The target was a bacterial DUF4445 domain-containing protein, possibly just one domain of it. Its binding site ran from a loop through a short strand into a helix with exposed hydrophobic side chains.

Target sequence: MNVLSGNISSMIFKQVVTGGMGDITLDSGLLNVFMELDGRKNLGMVAQKTGLNMGEIRNAISKLLKMKLVESSTENILMVEGEFFNFLNAQLSLAVGPIAGVLIEDEIVNMGHGIASFPASKAAELVEIISMTIEHEEKRSVFKVSMVKKLKEKGY

Starting minibinder, 67 residues: SIVRFTFSDGSRIVLRYDPRAPLRDVLARMRREARRRGIVLRPNGDIRMQPGPEGFTEEELRELAAQ

A model of the two together, with the target as the first chain:
């Protein structure tokens, strides 16, 4: 029950797979929140999608937990830090020049994200895709070695 | 498995479902069917979910057989 203390906007919840459910009752507001809990969106995003404030979200999550319809996701979505993107830009610039920033931004958007909210679990994929834009094999190898080291350092 | 949803206006929807599937899938099917039938979901209206077949009417069982 202490899991809902403090700021909850970064927490992620997912639905419990049903089997042999008993008689339950939901209202439309609670149902709307429940339908957004996919184990990927944090509660801040759920609030935006449902139009509810964080107090209302907290109440809804508390009810869903009590009914055992949801659980906190063990996959906390760690976001990539700006320092990593600065490093990525610097390394890619060595290989492709000043268009590096455009290439990075374009791929982040193509993957369905924004630079301020890019999940760490996809950082390795981003690096691999961007590496394919480097035509010169030696430059590509240098880029990949540097970025693999950085990914390991950050725990991505 | 079978389930009955009862809405605040007294309307009822019965569905077959796979108990291994996520509850979200069953609820999405229920919402689509409610929309198709013109059932209005009031903001504070309850939606009661009752597993069957205990207490299901003959009409409800007939509806399930047609699915």
């Amino acid at each position: 029950m202490n899991v809902l203390s403090g700021n909850i906007s970064s927490m992620i919840f997912k639905q419990v797979v049903t089997g042999g459910m008993g008689d339950i009752t939901l209202d439309s507001g609670l149902l709307n929140v429940f339908m957004e809990l996919d184990g990927r969106k944090n509660l801040g995003m759920v609030a935006q999608k449902t139009g509810l404030n964080m107090g209302e979200i907290r109440n809804a999550i508390s009810k869903l937990l009590k009914m055992k319809l949801v659980e906190s996701s063990t996959e906390n979505i760690l976001m990539v830090e700006g320092e990593f993107f600065n490093f990525l830009n610097a390394q890619l610039s060595l290989a492709v020049g000043p268009i590096a920033g455009v290439l990075i931004e374009d791929e982040i958007v193509n993957m369905g994200h924004g630079i301020a909210s890019f999940p760490a679990s996809k950082a390795a994929e981003l690096v691999e895709i961007i590496s394919m834009t480097i035509e010169h094999e030696e430059k590509r190898s240098v880029f990949k070695v540097s970025m693999v080291k950085k990914l390991k350092e950050k725990g991505y | 498995s079978i389930v009955r949803f009862t809405f605040s206006d007294g309307s009822r929807i019965v569905l077959r479902y796979d108990p291994r599937a996520p509850l979200r899938d069953v609820l999405a099917r229920m919402r689509r069917e409610a929309r198709r039938r013109g059932i209005v979901l009031r903001p504070n209206g309850d939606i009661r979910m009752q597993p069957g077949p205990e207490g299901f009417t003959e009409e409800e069982l007939r509806e399930l057989a047609a699915q």

At the start, the binder's third strand paired with the target's strand at Ile24 and Leu26, while its first helix lay against the target's Leu31, Phe34 and Met35. All structures and binding outcomes here were estimated by computation, and none was measured. Each round was compared with the parent sequence, meaning the best design up to that point.

The first round put glutamine in place of Arg37 and was predicted to leave binding about the same. Neither side chain at this position in the binder's first helix made steady contact with the target, and the parent was kept.

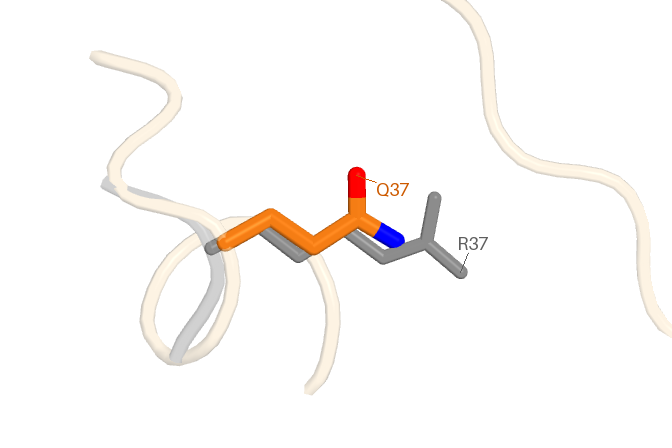
Glutamine in place of Arg37, with no target residue near enough to draw; close-ups show the old side chain in gray, the new in orange and target residues in blue. Only one of the repeated predictions is pictured each time, with dashes for its possible hydrogen bonds; the text goes by what most predictions agree on, which may be fewer bonds.

Serine in place of Pro51, in the binder's third strand, was predicted to be harmless. Proline had rested on the target's Gly22. Serine, which can donate hydrogen bonds, bonded to the backbone of the target's Met21 and Gly22 and touched Gly20. The extra bonds brought no clear advantage, perhaps because they only replaced bonds to water, so proline stayed.

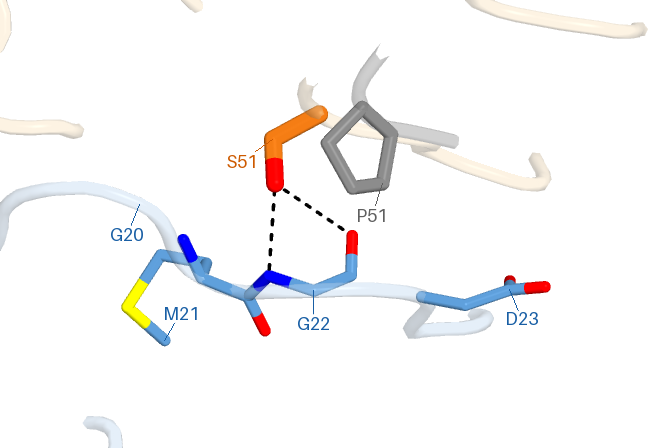
Serine in place of Pro51, with target Gly20, Met21, Gly22 and Asp23.

With isoleucine in place of Arg31, predicted binding hardly changed. Both residues reached from the binder's first helix to the target's Leu31, but only arginine hydrogen-bonded to its Asn32. That bond appeared dispensable, though the mutation was not adopted.

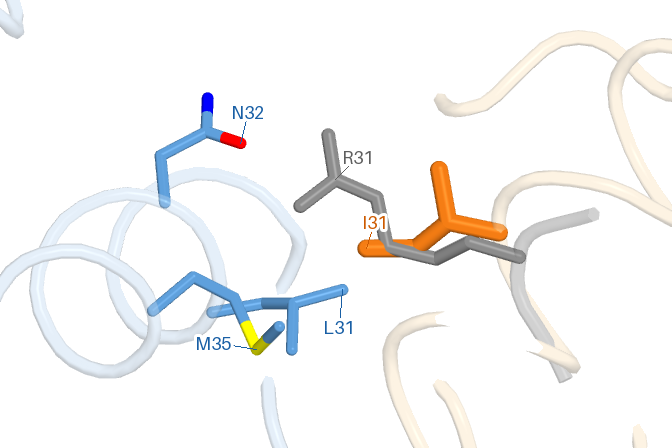
Isoleucine in place of Arg31, with target Leu31, Asn32 and Met35.

Lysine in place of Arg24 was predicted to be neutral. On the same helix, it preserved the long, positively charged side chain and the packing against the target's Gln15 and Met35. The parent sequence stood.

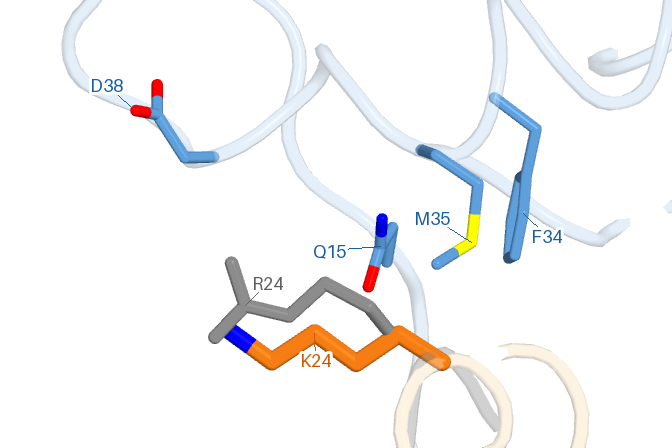
Lysine in place of Arg24, with target Gln15, Phe34, Met35 and Asp38.

Round five tried glutamate in place of Met49, which was predicted to destabilize the complex severely. Methionine, in the binder's third strand, had packed against the target's Ile24 while their backbones hydrogen-bonded. The variant could not be placed reliably on the target and was dropped. Burying a charge against a hydrophobic surface was a plausible cause.

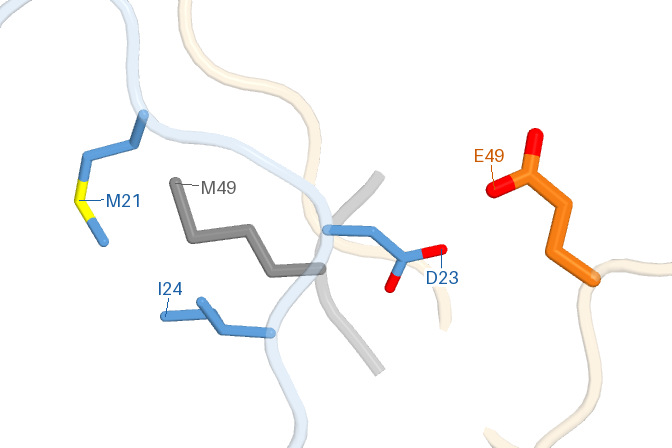
Glutamate in place of Met49, laid onto the parent's pose, with target Met21, Asp23 and Ile24.

With glutamine in place of Met49, the binder was predicted to bind far worse. Again no trustworthy complex emerged, and methionine was retained. Glutamine is uncharged and close to methionine in size, so charge alone could not explain both results. More likely, the surface around the target's Ile24 needed a nonpolar partner.

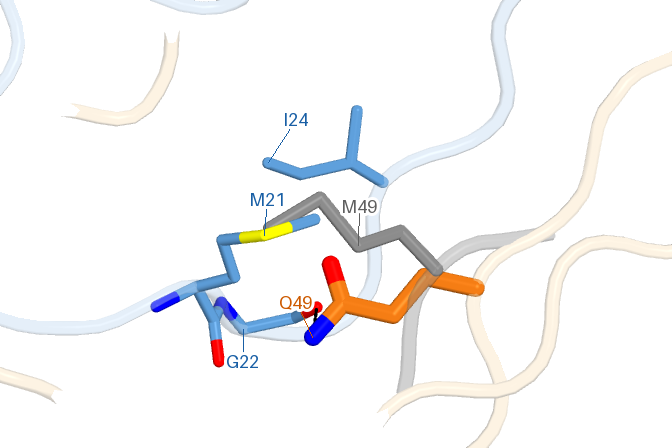
Glutamine in place of Met49, with target Met21, Gly22 and Ile24.

Phenylalanine in place of Leu27 was predicted to stabilize the complex. From the binder's first helix, leucine had contacted the target's Leu31, Phe34 and Met35. The ring kept those contacts and also reached the target's Leu26, suggesting that it filled the hydrophobic hollow between strand and helix more completely. This variant became the parent sequence.

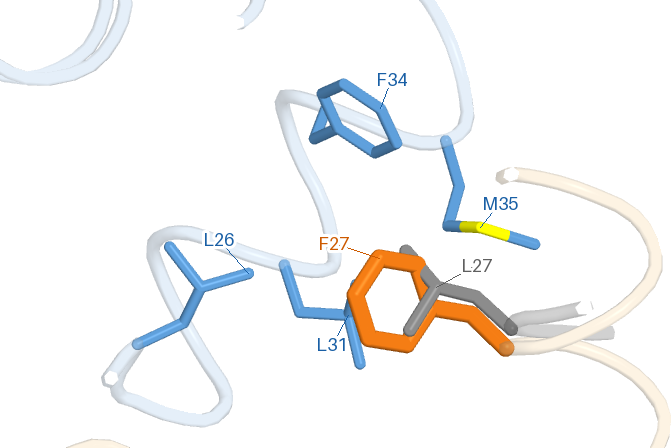
Phenylalanine in place of Leu27, with target Leu26, Leu31, Phe34 and Met35.

Next came isoleucine in place of Gly45, predicted to be helpful. Both residues, in the loop before the binder's third strand, made the same backbone hydrogen bond to the target's Ser28. Nearby, the backbone of binder Leu41 gained a bond to Ser28 too. There were costs: the binder's Tyr17 and Met49 lost contact with target Met21, and its Asp46 left target Thr25 and sat near the like-charged Asp27. Isoleucine added no packing against the target, so it may have worked by restricting a flexible loop. It was carried forward.

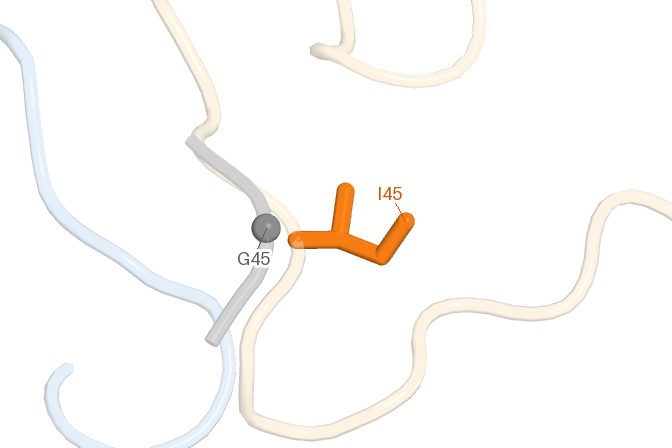
Isoleucine in place of Gly45, with no target residue near enough to draw.

The design with asparagine in place of Val26 was predicted to bind worse. Valine had only grazed the target's Gly19, and asparagine made no lasting contact. So small a loss hardly explained the result, although asparagine's poor fit to helices might have unsettled the binder's first helix. Valine was kept.

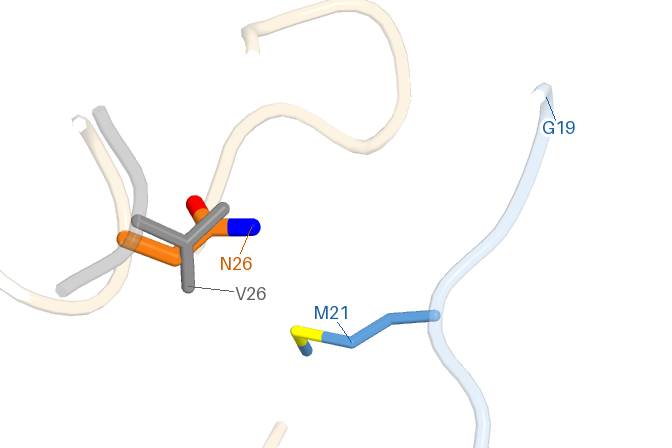
Asparagine in place of Val26, with target Gly19 and Met21.

Round ten, serine in place of Asp9, gave a design predicted to bind better. Neither residue in this binder loop touched the target consistently, so the contacts offered no explanation. Serine joined the parent sequence.

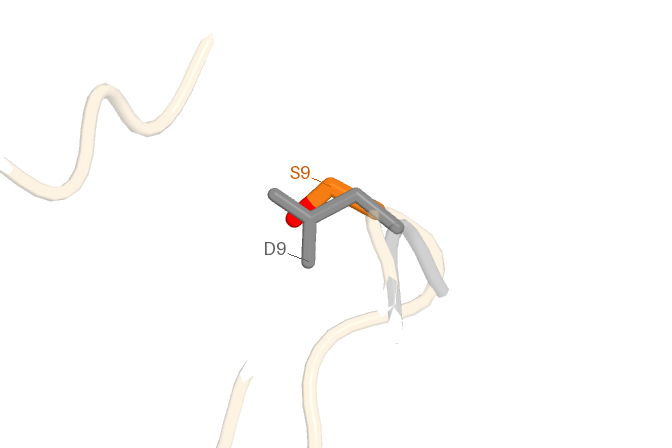
Serine in place of Asp9, with no target residue near enough to draw.

Round eleven combined tyrosine in place of Phe27, histidine in place of Leu41 and asparagine in place of Asp46, and the set was predicted to be very harmful. In the parent, Phe27 had filled the hydrophobic hollow, the Leu41 backbone had bonded to target Ser28, and Asp46 had sat near target Asp27. No dependable model of the new complex was obtained. Tyrosine's hydroxyl might have been buried without a partner, but no mutation could be blamed individually. All three were discarded.

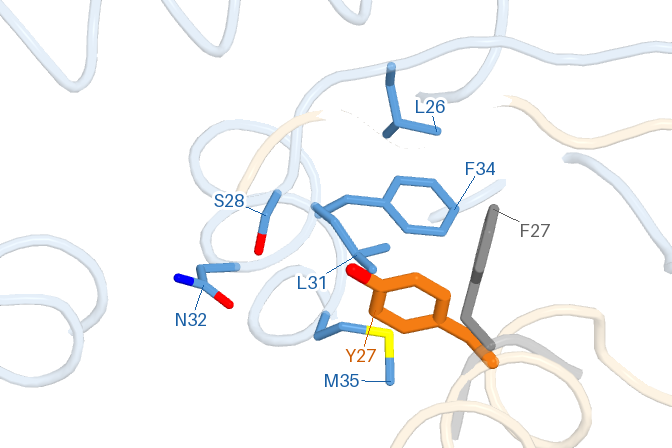
Tyrosine in place of Phe27, laid onto the parent's pose, with target Leu26, Ser28, Leu31, Asn32, Phe34 and Met35.

Round twelve combined serine in place of Pro22, histidine in place of Arg24 and glutamate in place of Asp46, and the set was predicted to stabilize the complex. Serine gave up proline's faint loop contacts with target Val17, Thr18 and Gly19, while histidine kept arginine's packing on target Gln15 and Met35. Glutamate lay against target Thr25, without aspartate's close approach to Asp27. Elsewhere, the binder's Tyr17, Val26 and Met49 closed onto target Met21, as its Tyr17 and Pro19 lost contacts with target Gly19 and Thr18, respectively. Better burial of Met21 may have helped, but the credit belonged to the set, which was carried forward whole.

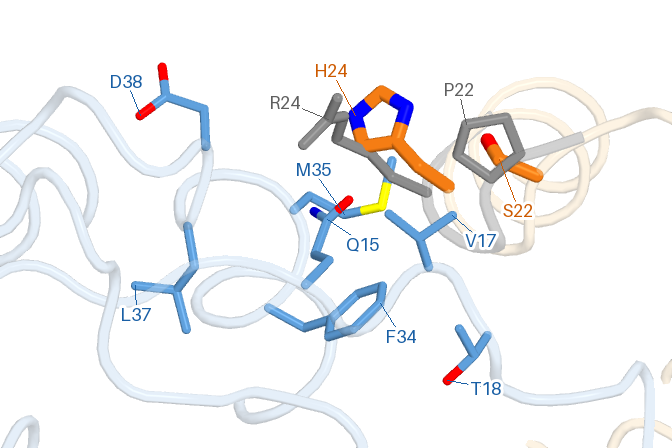
Histidine in place of Arg24 and serine in place of Pro22, with target Gln15, Val17, Thr18, Phe34, Met35, Leu37 and Asp38.

Aspartate in place of Glu46 was predicted to be harmless. This reversal traded packing on the target's Thr25 for renewed proximity to its Asp27, suggesting that the repulsion was mild and that glutamate had not driven the previous gain. The parent kept glutamate.

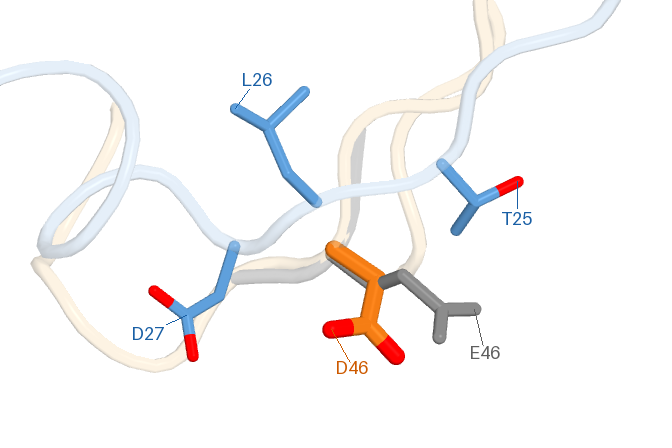
Aspartate in place of Glu46, with target Thr25, Leu26 and Asp27.

Glycine in place of Ile47 was predicted to destabilize the complex greatly. Isoleucine, in the binder's third strand, had paired its backbone with target Leu26 and packed against Ser28. The variant had no convincing bound arrangement and was set aside. Glycine can form the same backbone bonds, so the likely losses were side-chain packing and the strand preference of a branched residue.

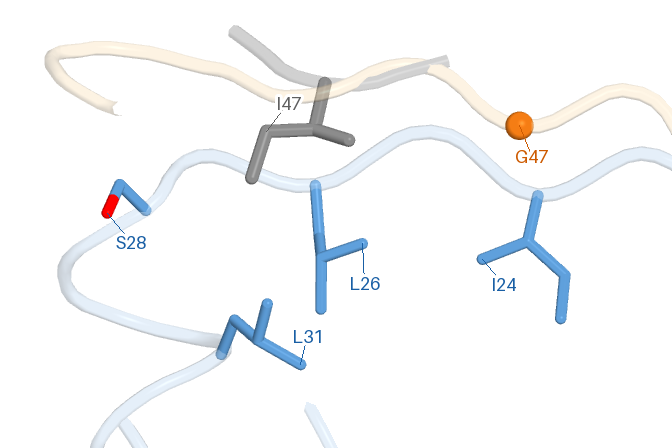
Glycine in place of Ile47, laid onto the parent's pose, with target Ile24, Leu26, Ser28 and Leu31.

Asparagine in place of Tyr17 made little difference to predicted binding. The contact from the binder's second strand to target Met21 disappeared, as did the one from binder Pro51. Other binder residues around Met21 may have sufficed. Tyrosine remained in the parent.

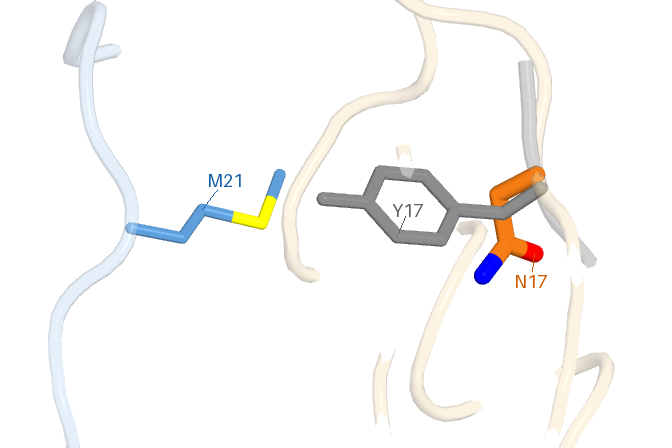
Asparagine in place of Tyr17, with target Met21.

With lysine in place of Gln50, the binder was predicted to bind about as well. Both third-strand residues only brushed the target's Asp23, and the salt bridge from binder Arg48 to that aspartate was lost. The bridge therefore seemed to matter little, and the parent was unchanged.

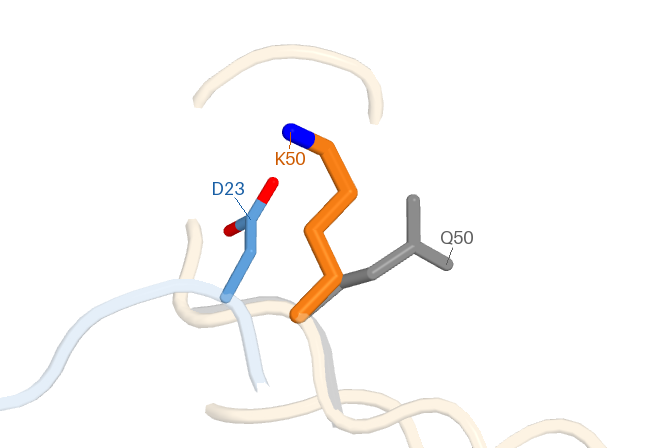
Lysine in place of Gln50, with target Asp23.

The best design overall came from round twelve. It carried Ser9, Ser22, His24, Phe27, Ile45 and Glu46, had a confidently modelled interface, and was predicted to bind far better than the start.

Final sequence: SIVRFTFSSGSRIVLRYDPRASLHDVFARMRREARRRGIVLRPNIEIRMQPGPEGFTEEELRELAAQ

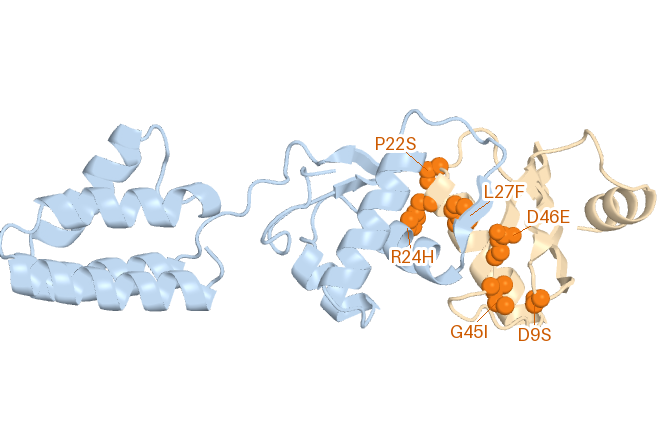
The final complex, with the target in pale blue, the binder in pale orange and side chains that differ from the start as orange spheres.

For this target, the predictions favored a binder strand paired with target Ile24 and Leu26, with a strand-forming hydrophobic side chain at binder position 47 and a nonpolar one such as methionine at 49. Beside that strand, they favored phenylalanine at 27, filling the hollow lined by target Leu26, Leu31, Phe34 and Met35. Isoleucine was preferred to glycine at 45, in the loop whose backbone bonded to target Ser28, and valine to asparagine at 26, near target Met21. Binder positions 17, 24, 31, 46, 50 and 51 tolerated changes, and individual polar contacts at the rim seemed to count for little. The predictions argued most strongly against polar or charged residues at 49, glycine at 47, and the combination of Tyr27, His41 and Asn46.